# Editing a nanobody against Cas2

The target is the bacterial CRISPR-associated endoribonuclease Cas2.

Target sequence: MARRRHLIAYDIADERRLRRVVKVMESYGERLQYSVFLCDMSPGGLARWRSEILDVIDLSVDSVVVIDVGSPGQEDLTVIGAPRTLPRSGAMIV

Starting nanobody, numbered sequentially along the chain: QVQLVESGGGLVQPGGSLRLSCAASGSISSFELVGWYRQAPGEQRESVASMSRDGRTNYADSVKGRFTISRDNAKNTVALQMNSLKPEDTAVYYCHAASPGVGGLDSYWGQGTQVTVSS

The predicted pose of the binder on its target:
């Protein structure tokens, strides 16, 4: 299944929920900055991720933003300032 | 190294008010979460109030409407305004901050400040 790269940013108002969200995010992708991840997910992976996030966050208080940025490695990504570890481009494993 | 130092605790009568303050040695705006916990003798430490990086707040049910968390990024402080205090609010209050670390999320704690509510 083809994976799509997603830029995901979160803002969580409770320590227990935040810790759980971080654990989910680390299982699906790599951190770019505080509260920002890149996740390469198939449509099925995205659905599982969404279900896990919805089980954790408080919809009345917390916020999660998701942007599909296309095929892995095809995005125009520029890092300005201190170097960052970035996800590997393009690899697809089924 | 992150250091958090609480102030403003004390003895107060029921119905009174106190304002706690927490000074951080690092930039407080860089944490994903800041907040206040409390611990009464013989009890587990419990979350009282917390604030996300974007300023979203969460409160324990027992303090909603009476306590207000605020943050001053310019002064690098987090405050807890405590109104309508009850004997049940008696505890050591701890400033808390969280940021990414090895294995997920690292927590940082102050030394605590005693709040005593008694007639």
């Amino acid at each position: 299944m083809a994976r799509r790269r997603h830029l995901i940013a979160y803002d969580i108002a409770d320590e227990r929920r935040l810790r759980r969200v971080v654990k989910v995010m680390e299982s699906y992708g790599e951190r770019l900055q505080y509260s920002v991840f890149l996740c390469d997910m198939s449509p099925g992976g995205l659905a599982r991720w969404r279900s896990e996030i919805l089980d954790v966050i408080d919809l009345s208080v917390d916020s999660v933003v998701v942007i599909d940025v296309g095929s892995p490695g095809q995005e125009d990504l520029t890092v300005i300032g201190a170097p960052r570890t970035l996800p590997r481009s393009g690899a697809m494993i089924v | 190294q992150v250091q958090l130092v609480e102030s403003g605790g004390g003895l107060v009568q029921p119905g009174g008010s106190l304002r706690l303050s927490c000074a951080a040695s690092g930039s407080i705006s860089s944490f994903e979460l800041v907040g206040w916990y409390r611990q009464a003798p013989g009890e587990q430490r419990e979350s009282v109030a917390s604030m996300s990086r974007d300023g979203r707040t969460n409160y324990a049910d027992s303090v909603k409407g009476r306590f207000t968390i605020s943050r001053d990024n310019a002064k690098n402080t987090v405050a807890l305004q405590m109104n309508s205090l009850k004997p049940e609010d008696t505890a050591v209050y701890y400033c808390h901050a969280a940021s990414p670390g090895v294995g997920g999320l690292d927590s940082y704690w102050g030394q605590g400040t005693q709040v005593t509510v008694s007639s």

Every structure here is computed, and every binding outcome is inferred from those models rather than measured.

## CDR1, CDR2 and the start of CDR3

Tighter or looser binding with phenylalanine in place of the binder's Leu33 and asparagine in place of Ser99?

Prediction: Much looser, so the starting design remains the incumbent, the best so far and the base for the next mutant. Leu33 nestles against target Ala13, Asp14, Glu15 and Leu18, while Ser99 rests on target Tyr34. The mutant cannot be placed reliably on Cas2. The larger phenylalanine may crowd its site, but neither edit is tested alone.

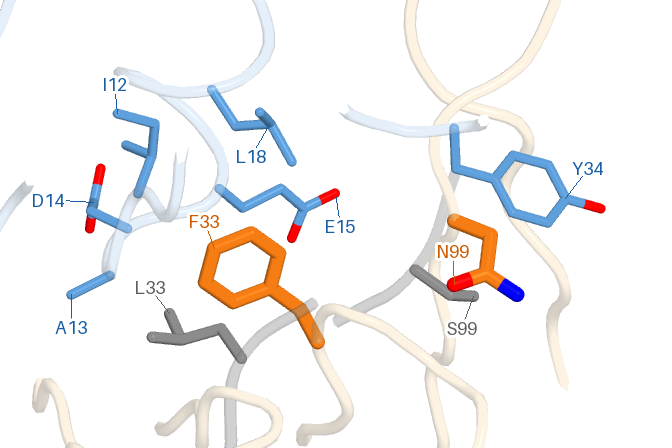
Phenylalanine in place of Leu33 and asparagine in place of Ser99, with old side chains gray, new ones orange, and target residues including Ala13, Leu18 and Tyr34 blue. These views use one predicted model apiece and draw its polar contacts as dashes; only those that persist from model to model count as bonds in the text.

If the incumbent acquires methionine in place of Asp54, which direction would binding move?

Prediction: Upward, most likely, and this mutant becomes the incumbent. Asp54 hydrogen-bonds through its backbone to target Asp11 but also holds a negative charge beside that acid. Methionine keeps the bond and the close fit, and binder Arg56 gains a hydrogen bond to target Ser63. Relief of charge repulsion is the likely benefit.

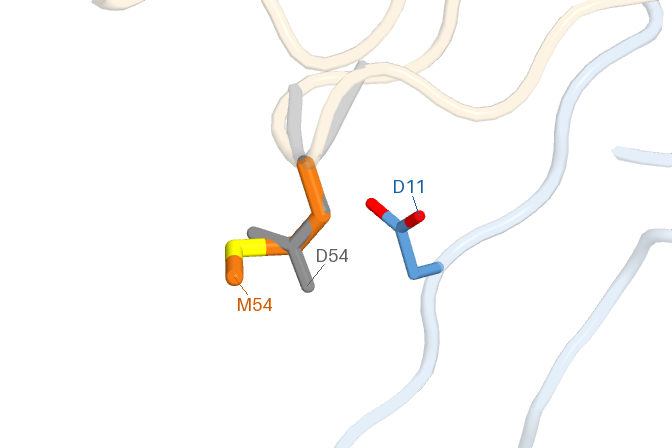
Methionine in place of Asp54, shown with target Asp11.

Say we engineer in leucine in place of Ser29, aspartate in place of Ser99 and serine in place of Val102. Gain, loss, or no real change in binding?

Prediction: Loss. Binder positions 29 and 102 have no stable contact before or after, and position 99 still meets target Tyr34. In CDR2, Arg53 settles against that tyrosine while Ser52 stops packing against target Asp11 and Ala13. No single edit can be blamed yet.

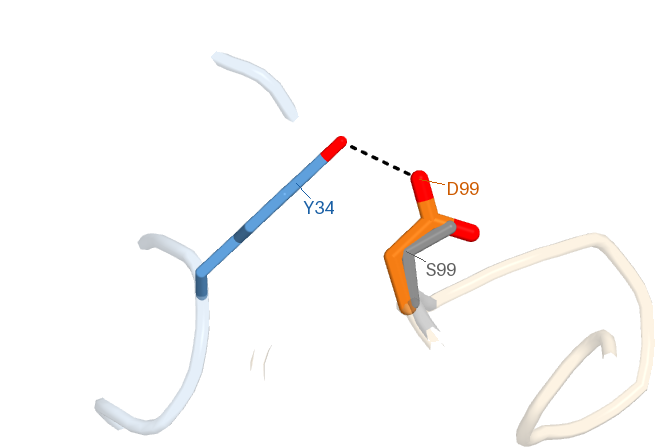
Aspartate in place of Ser99, shown with target Tyr34.

Is a mutant with just aspartate in place of Ser99 and serine in place of Val102 expected to keep, gain or lose binding?

Prediction: Likely to lose binding. Asp99 adds a hydrogen bond to target Tyr34 and Ser102 grazes target Arg88, but binder Ser52 again loses its snug contact with target Asp11. The decline evidently does not require Leu29.

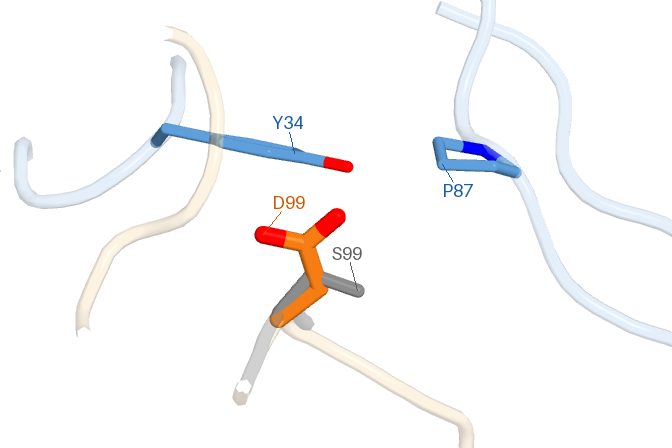
Aspartate in place of Ser99, shown with target Tyr34 and Pro87, the old binder overlaid on the new pose.

## Around target Arg19, Tyr34 and Asp11

Tighter or looser binding with glycine in place of Ser99 and glutamate in place of Ser107?

Prediction: Looser. Glycine gives up the contact with target Tyr34. Glu107 turns serine's hydrogen bond with target Arg19 into a salt bridge, but sits close to the like-charged target Glu15. The binder's backbone also loses a hydrogen bond from Leu105 to target Arg19, while gaining one from Gly104 to target Glu26.

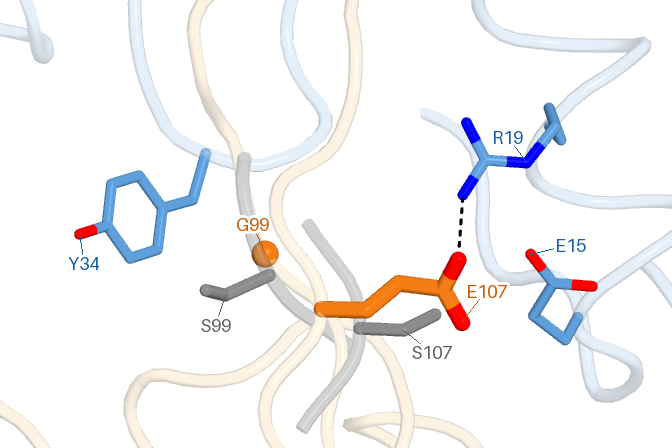
Glutamate in place of Ser107 and glycine in place of Ser99, shown with target Glu15, Arg19 and Tyr34.

If the incumbent acquires arginine in place of Ser50 and isoleucine in place of Leu105, which way would binding move?

Prediction: Sharply downward, most likely. Isoleucine preserves leucine's contacts with target Leu18 and Arg19 and also reaches Val22. Arg50 lies against target Asp14 but lacks serine's hydrogen bond to the target's Ala13 backbone. Nearby binder residues Ser52, Arg56 and Asn58 lose packing, although hydrogen bonds to target Glu15 appear elsewhere. A bulky arginine may disturb CDR2, though the paired edits leave that unproven.

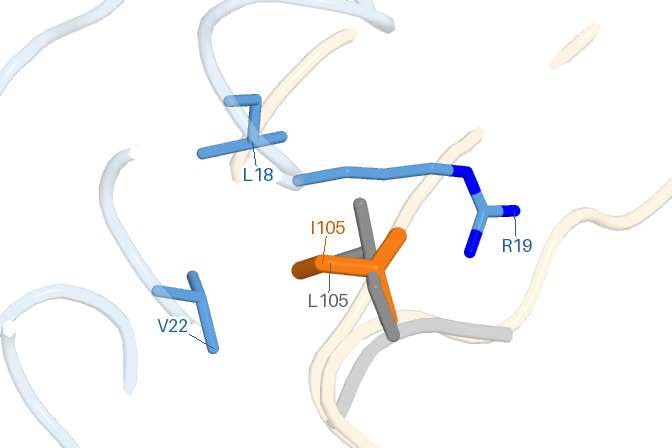
Isoleucine in place of Leu105, shown with target Leu18, Arg19 and Val22.

Say we introduce aspartate in place of Ser99, valine in place of Pro100 and serine in place of Val102. Gain, loss, or no real change?

Prediction: A large loss. Binder positions 99 and 100 both let go of target Tyr34, although valine still touches target Arg31. Ser102 finds no lasting partner. In CDR1, Glu32 loses hydrogen bonds to target Tyr10 and Ser35, suggesting that this combination unsettles more than its own loop.

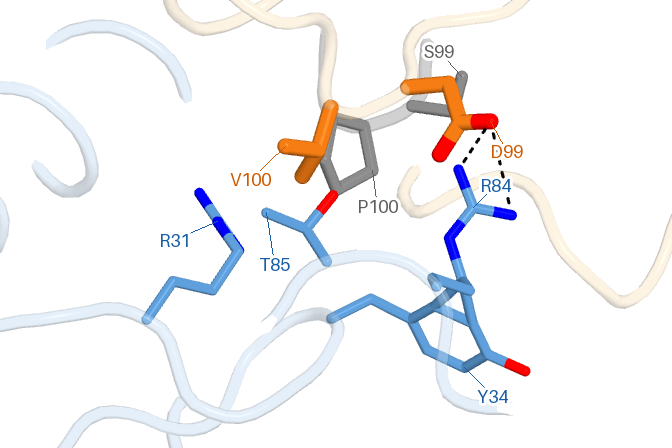
Valine in place of Pro100 and aspartate in place of Ser99, shown with target Arg31, Tyr34, Arg84 and Thr85.

Should we expect a mutant with tryptophan in place of Ser52, tyrosine in place of Met54 and glycine in place of Leu105 to keep, gain or lose binding?

Prediction: Likely to lose a great deal, and no dependable bound arrangement emerges. In the incumbent, Ser52 and Met54 hydrogen-bond to target Asp11, and Leu105 covers target Leu18 and Arg19. Large rings may not fit around that aspartate, and glycine has no side chain to pack, but their effects cannot be separated.

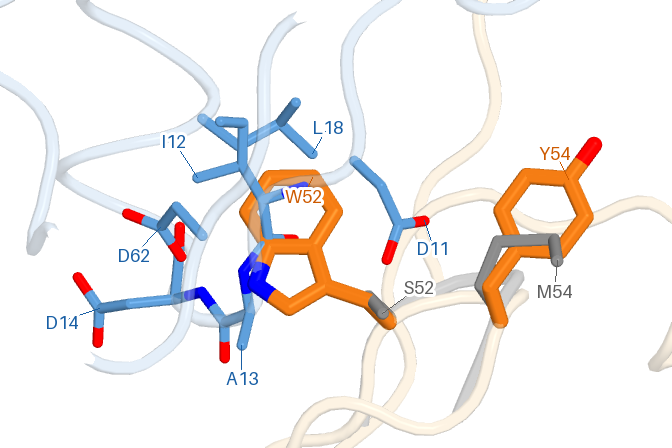
Tryptophan in place of Ser52 and tyrosine in place of Met54, overlaid on the earlier design's pose, with target residues including Asp11, Ala13 and Asp62.

Tighter or looser binding with aspartate in place of Ser99 alone?

Prediction: Looser. Aspartate keeps serine's contact with target Tyr34 and adds a salt bridge to target Arg84, so the contacts do not explain the result. This edit may well have contributed to the declines of the earlier mutants that carry it.

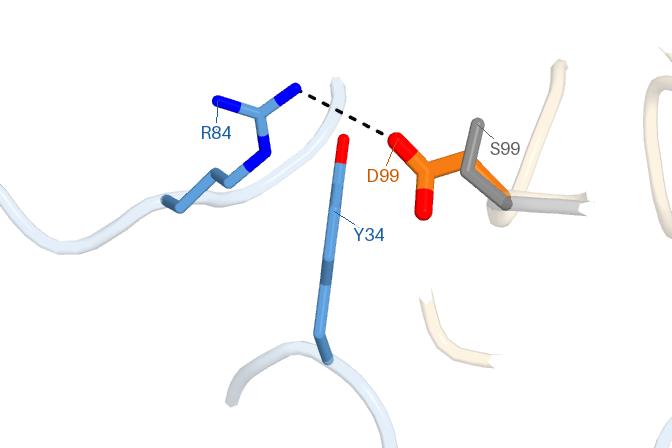
Aspartate in place of Ser99, shown with target Tyr34 and Arg84.

If the incumbent acquires only glutamate in place of Ser107, which direction would binding move?

Prediction: Downward, most likely. A salt bridge again replaces the hydrogen bond to target Arg19, the new acid approaches target Glu15, and binder Leu105 loses its backbone bond to the arginine. In this version of CDR3, those costs seem to outweigh the bridge.

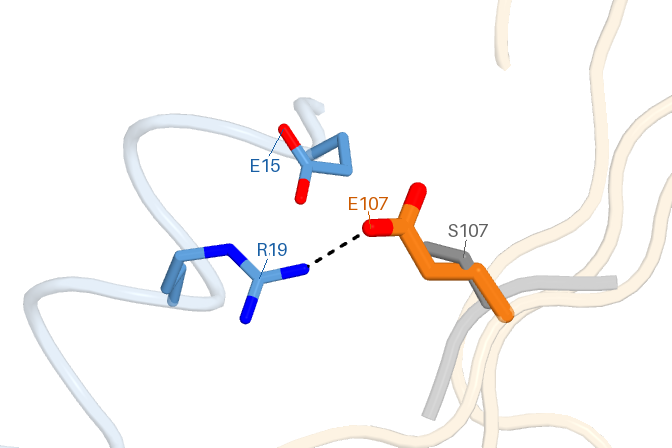
Glutamate in place of Ser107, shown with target Glu15 and Arg19.

Say we put glycine in place of Leu33 and histidine in place of Arg56. Gain, loss, or no real change?

Prediction: A large loss, with the mutant's position on Cas2 left uncertain. Glycine removes the side chain that lies across target Ala13, Asp14, Glu15 and Leu18. Histidine replaces an arginine that forms a salt bridge with target Asp11 and hydrogen bonds with target Ser63 and the Val61 backbone. Either edit, or both, could be responsible.

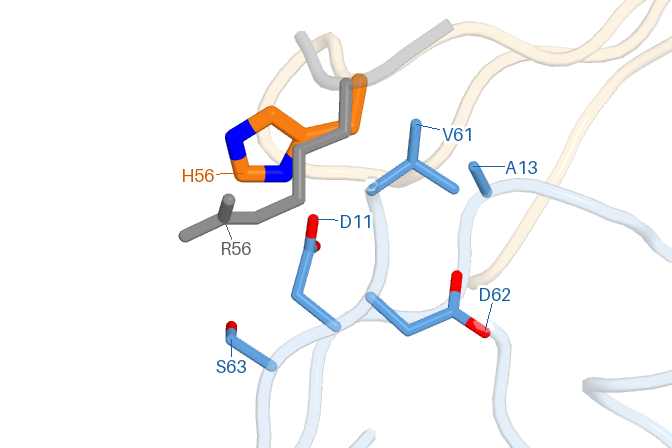
Histidine in place of Arg56, shown with target residues including Asp11, Val61 and Ser63.

## The target helix from Glu15 to Glu26, and the Val61 loop

Is a mutant with leucine in place of Ala98, aspartate in place of Leu105 and glutamate in place of Ser107 expected to keep, gain or lose binding?

Prediction: Likely to gain binding, and these edits join Met54 in the incumbent. Ala98 only brushes target Leu18, whereas leucine rests against target Glu15 and Arg19. Asp105 trades leucine's packing and backbone bond for a salt bridge to target Arg19, which Glu107 also bridges while remaining near target Glu15. Binder Tyr37 and Asn58 gain hydrogen bonds to target Glu15 and Asp14, respectively. Since Glu107 alone is unfavorable, its companions apparently either offset it or change its setting.

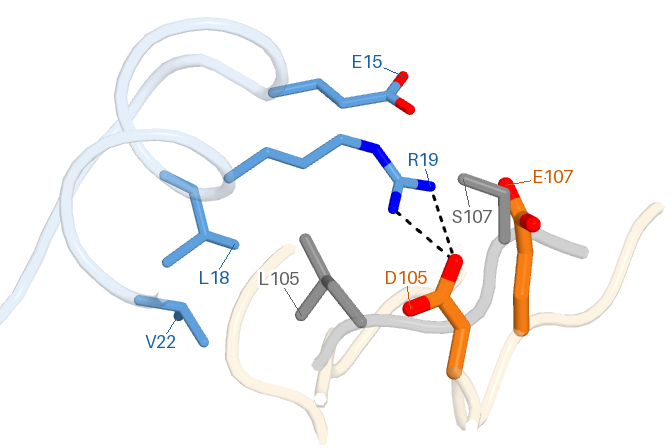
Aspartate in place of Leu105 and glutamate in place of Ser107, shown with target Glu15, Leu18, Arg19 and Val22.

Tighter or looser binding with asparagine in place of Arg56 and tyrosine in place of Val102?

Prediction: Neither, really, and the incumbent stays. Asparagine hydrogen-bonds to target Asp11 instead of forming a salt bridge, and keeps hold of target Val61 but not Ser63. Tyr102 only skims target Arg31, giving up the packing and backbone bond that Val102 now has with target Glu26. Unless the edits offset each other, neither original side chain looks essential.

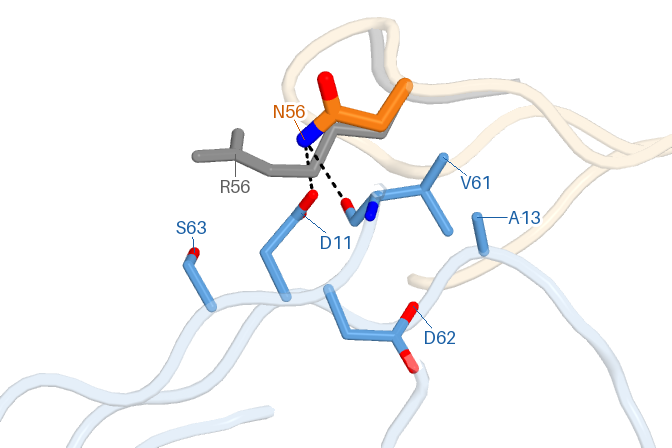
Asparagine in place of Arg56, shown with target residues including Asp11, Val61 and Ser63.

If the incumbent acquires valine in place of Arg56 and lysine in place of His96, which way would binding move?

Prediction: Probably nowhere, and neither edit is kept. Valine exchanges arginine's polar bonds for nonpolar contact with target Ala13 and Val61. Lysine forms a salt bridge with target Glu15, which histidine hardly reaches, but brings positive charge near target Arg19. That arginine loses its bridge to binder Asp105 and its contact with binder Leu98. The gains and losses may cancel.

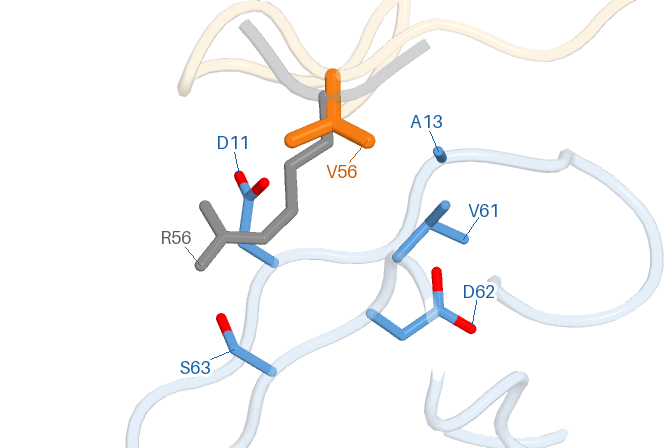
Valine in place of Arg56, shown with target residues including Asp11, Ala13 and Val61.

Say we engineer in valine in place of Pro100 and serine in place of Val102. Gain, loss, or no real change?

Prediction: Gain, and both edits enter the incumbent. By now Pro100 lies against target Leu18, Arg19 and Val22, with a backbone hydrogen bond to target Arg31, and valine preserves all of this. Ser102 hydrogen-bonds to target Glu26 and Arg31, where Val102 engages only the glutamate. Binder Glu32 regains a bond to target Ser35 but parts from target Tyr10 and Arg31.

Serine's hydroxyl plausibly suits this charged patch, though neither edit is isolated. The same pair fares far worse alongside Asp99 in the earlier CDR3, so its value seems to depend on the surrounding loop.

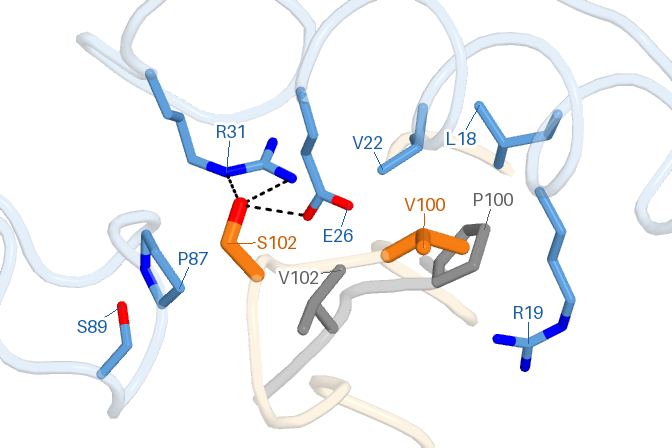
Valine in place of Pro100 and serine in place of Val102, shown with target residues including Leu18, Val22, Glu26 and Arg31.

Should we expect a mutant with alanine in place of Leu98 to keep, gain or lose binding?

Prediction: Likely to lose binding, so Leu98 stays. Leucine leans on target Glu15, while alanine makes no lasting contact. Binder Glu107 recovers a salt bridge to target Arg19 that the incumbent lacks, yet this does not compensate. This single edit suggests that leucine's bulk usefully fills space against the helix.

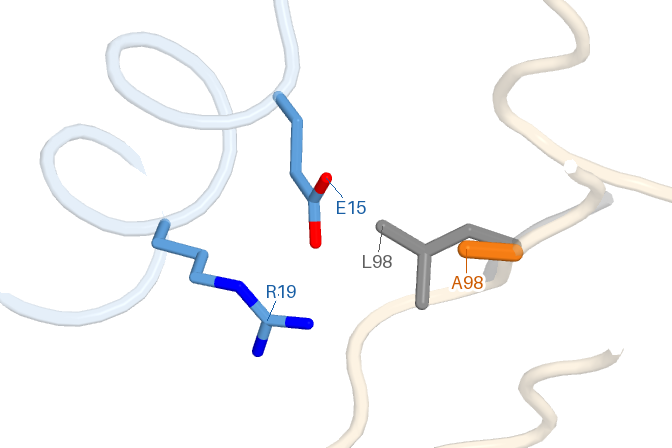
Alanine in place of Leu98, shown with target Glu15 and Arg19.

## The whole interface

The best design carries Met54, Leu98, Val100, Ser102, Asp105 and Glu107. It is predicted to bind far better than the starting nanobody, with a confidently modelled interface.

Its sequence: QVQLVESGGGLVQPGGSLRLSCAASGSISSFELVGWYRQAPGEQRESVASMSRMGRTNYADSVKGRFTISRDNAKNTVALQMNSLKPEDTAVYYCHALSVGSGGDDEYWGQGTQVTVSS

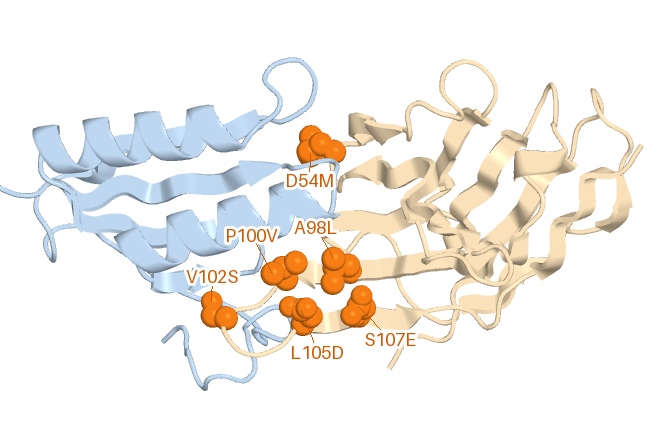
The final complex, with the target pale blue, the binder pale orange and the side chains that differ from the start as orange spheres.

Around target Asp11 and Ala13, the predictions favor small hydrogen-bonding serines at binder positions 50 and 52, backbone bonds from positions 53 and 54, and neutral methionine over aspartate at 54. Binder position 56 appears more tolerant, accepting asparagine or valine in paired edits. The favored design also retains Leu33 against target Ala13 through Glu15, with binder Glu32, Tyr37 and Asn58 hydrogen-bonded to target Ser35, Glu15 and Asp14, respectively.

In CDR3, the predictions favor leucine over alanine at 98, against target Glu15, and serine at 99, against target Tyr34. Supported only in combination are a nonpolar valine at 100 against target Leu18 and Val22, a small polar serine at 102 linking target Glu26 and Arg31, and an acid at 105 facing target Arg19.

The predictions argue against aspartate at binder position 54 or 99, and against introducing Glu107 by itself beside target Glu15. They also disfavor mutants with bulky residues at 50 or 52, or with phenylalanine or glycine at 33, although each of those comes with other edits. On this surface of mixed charges, a new salt bridge alone is a poor guide to predicted binding.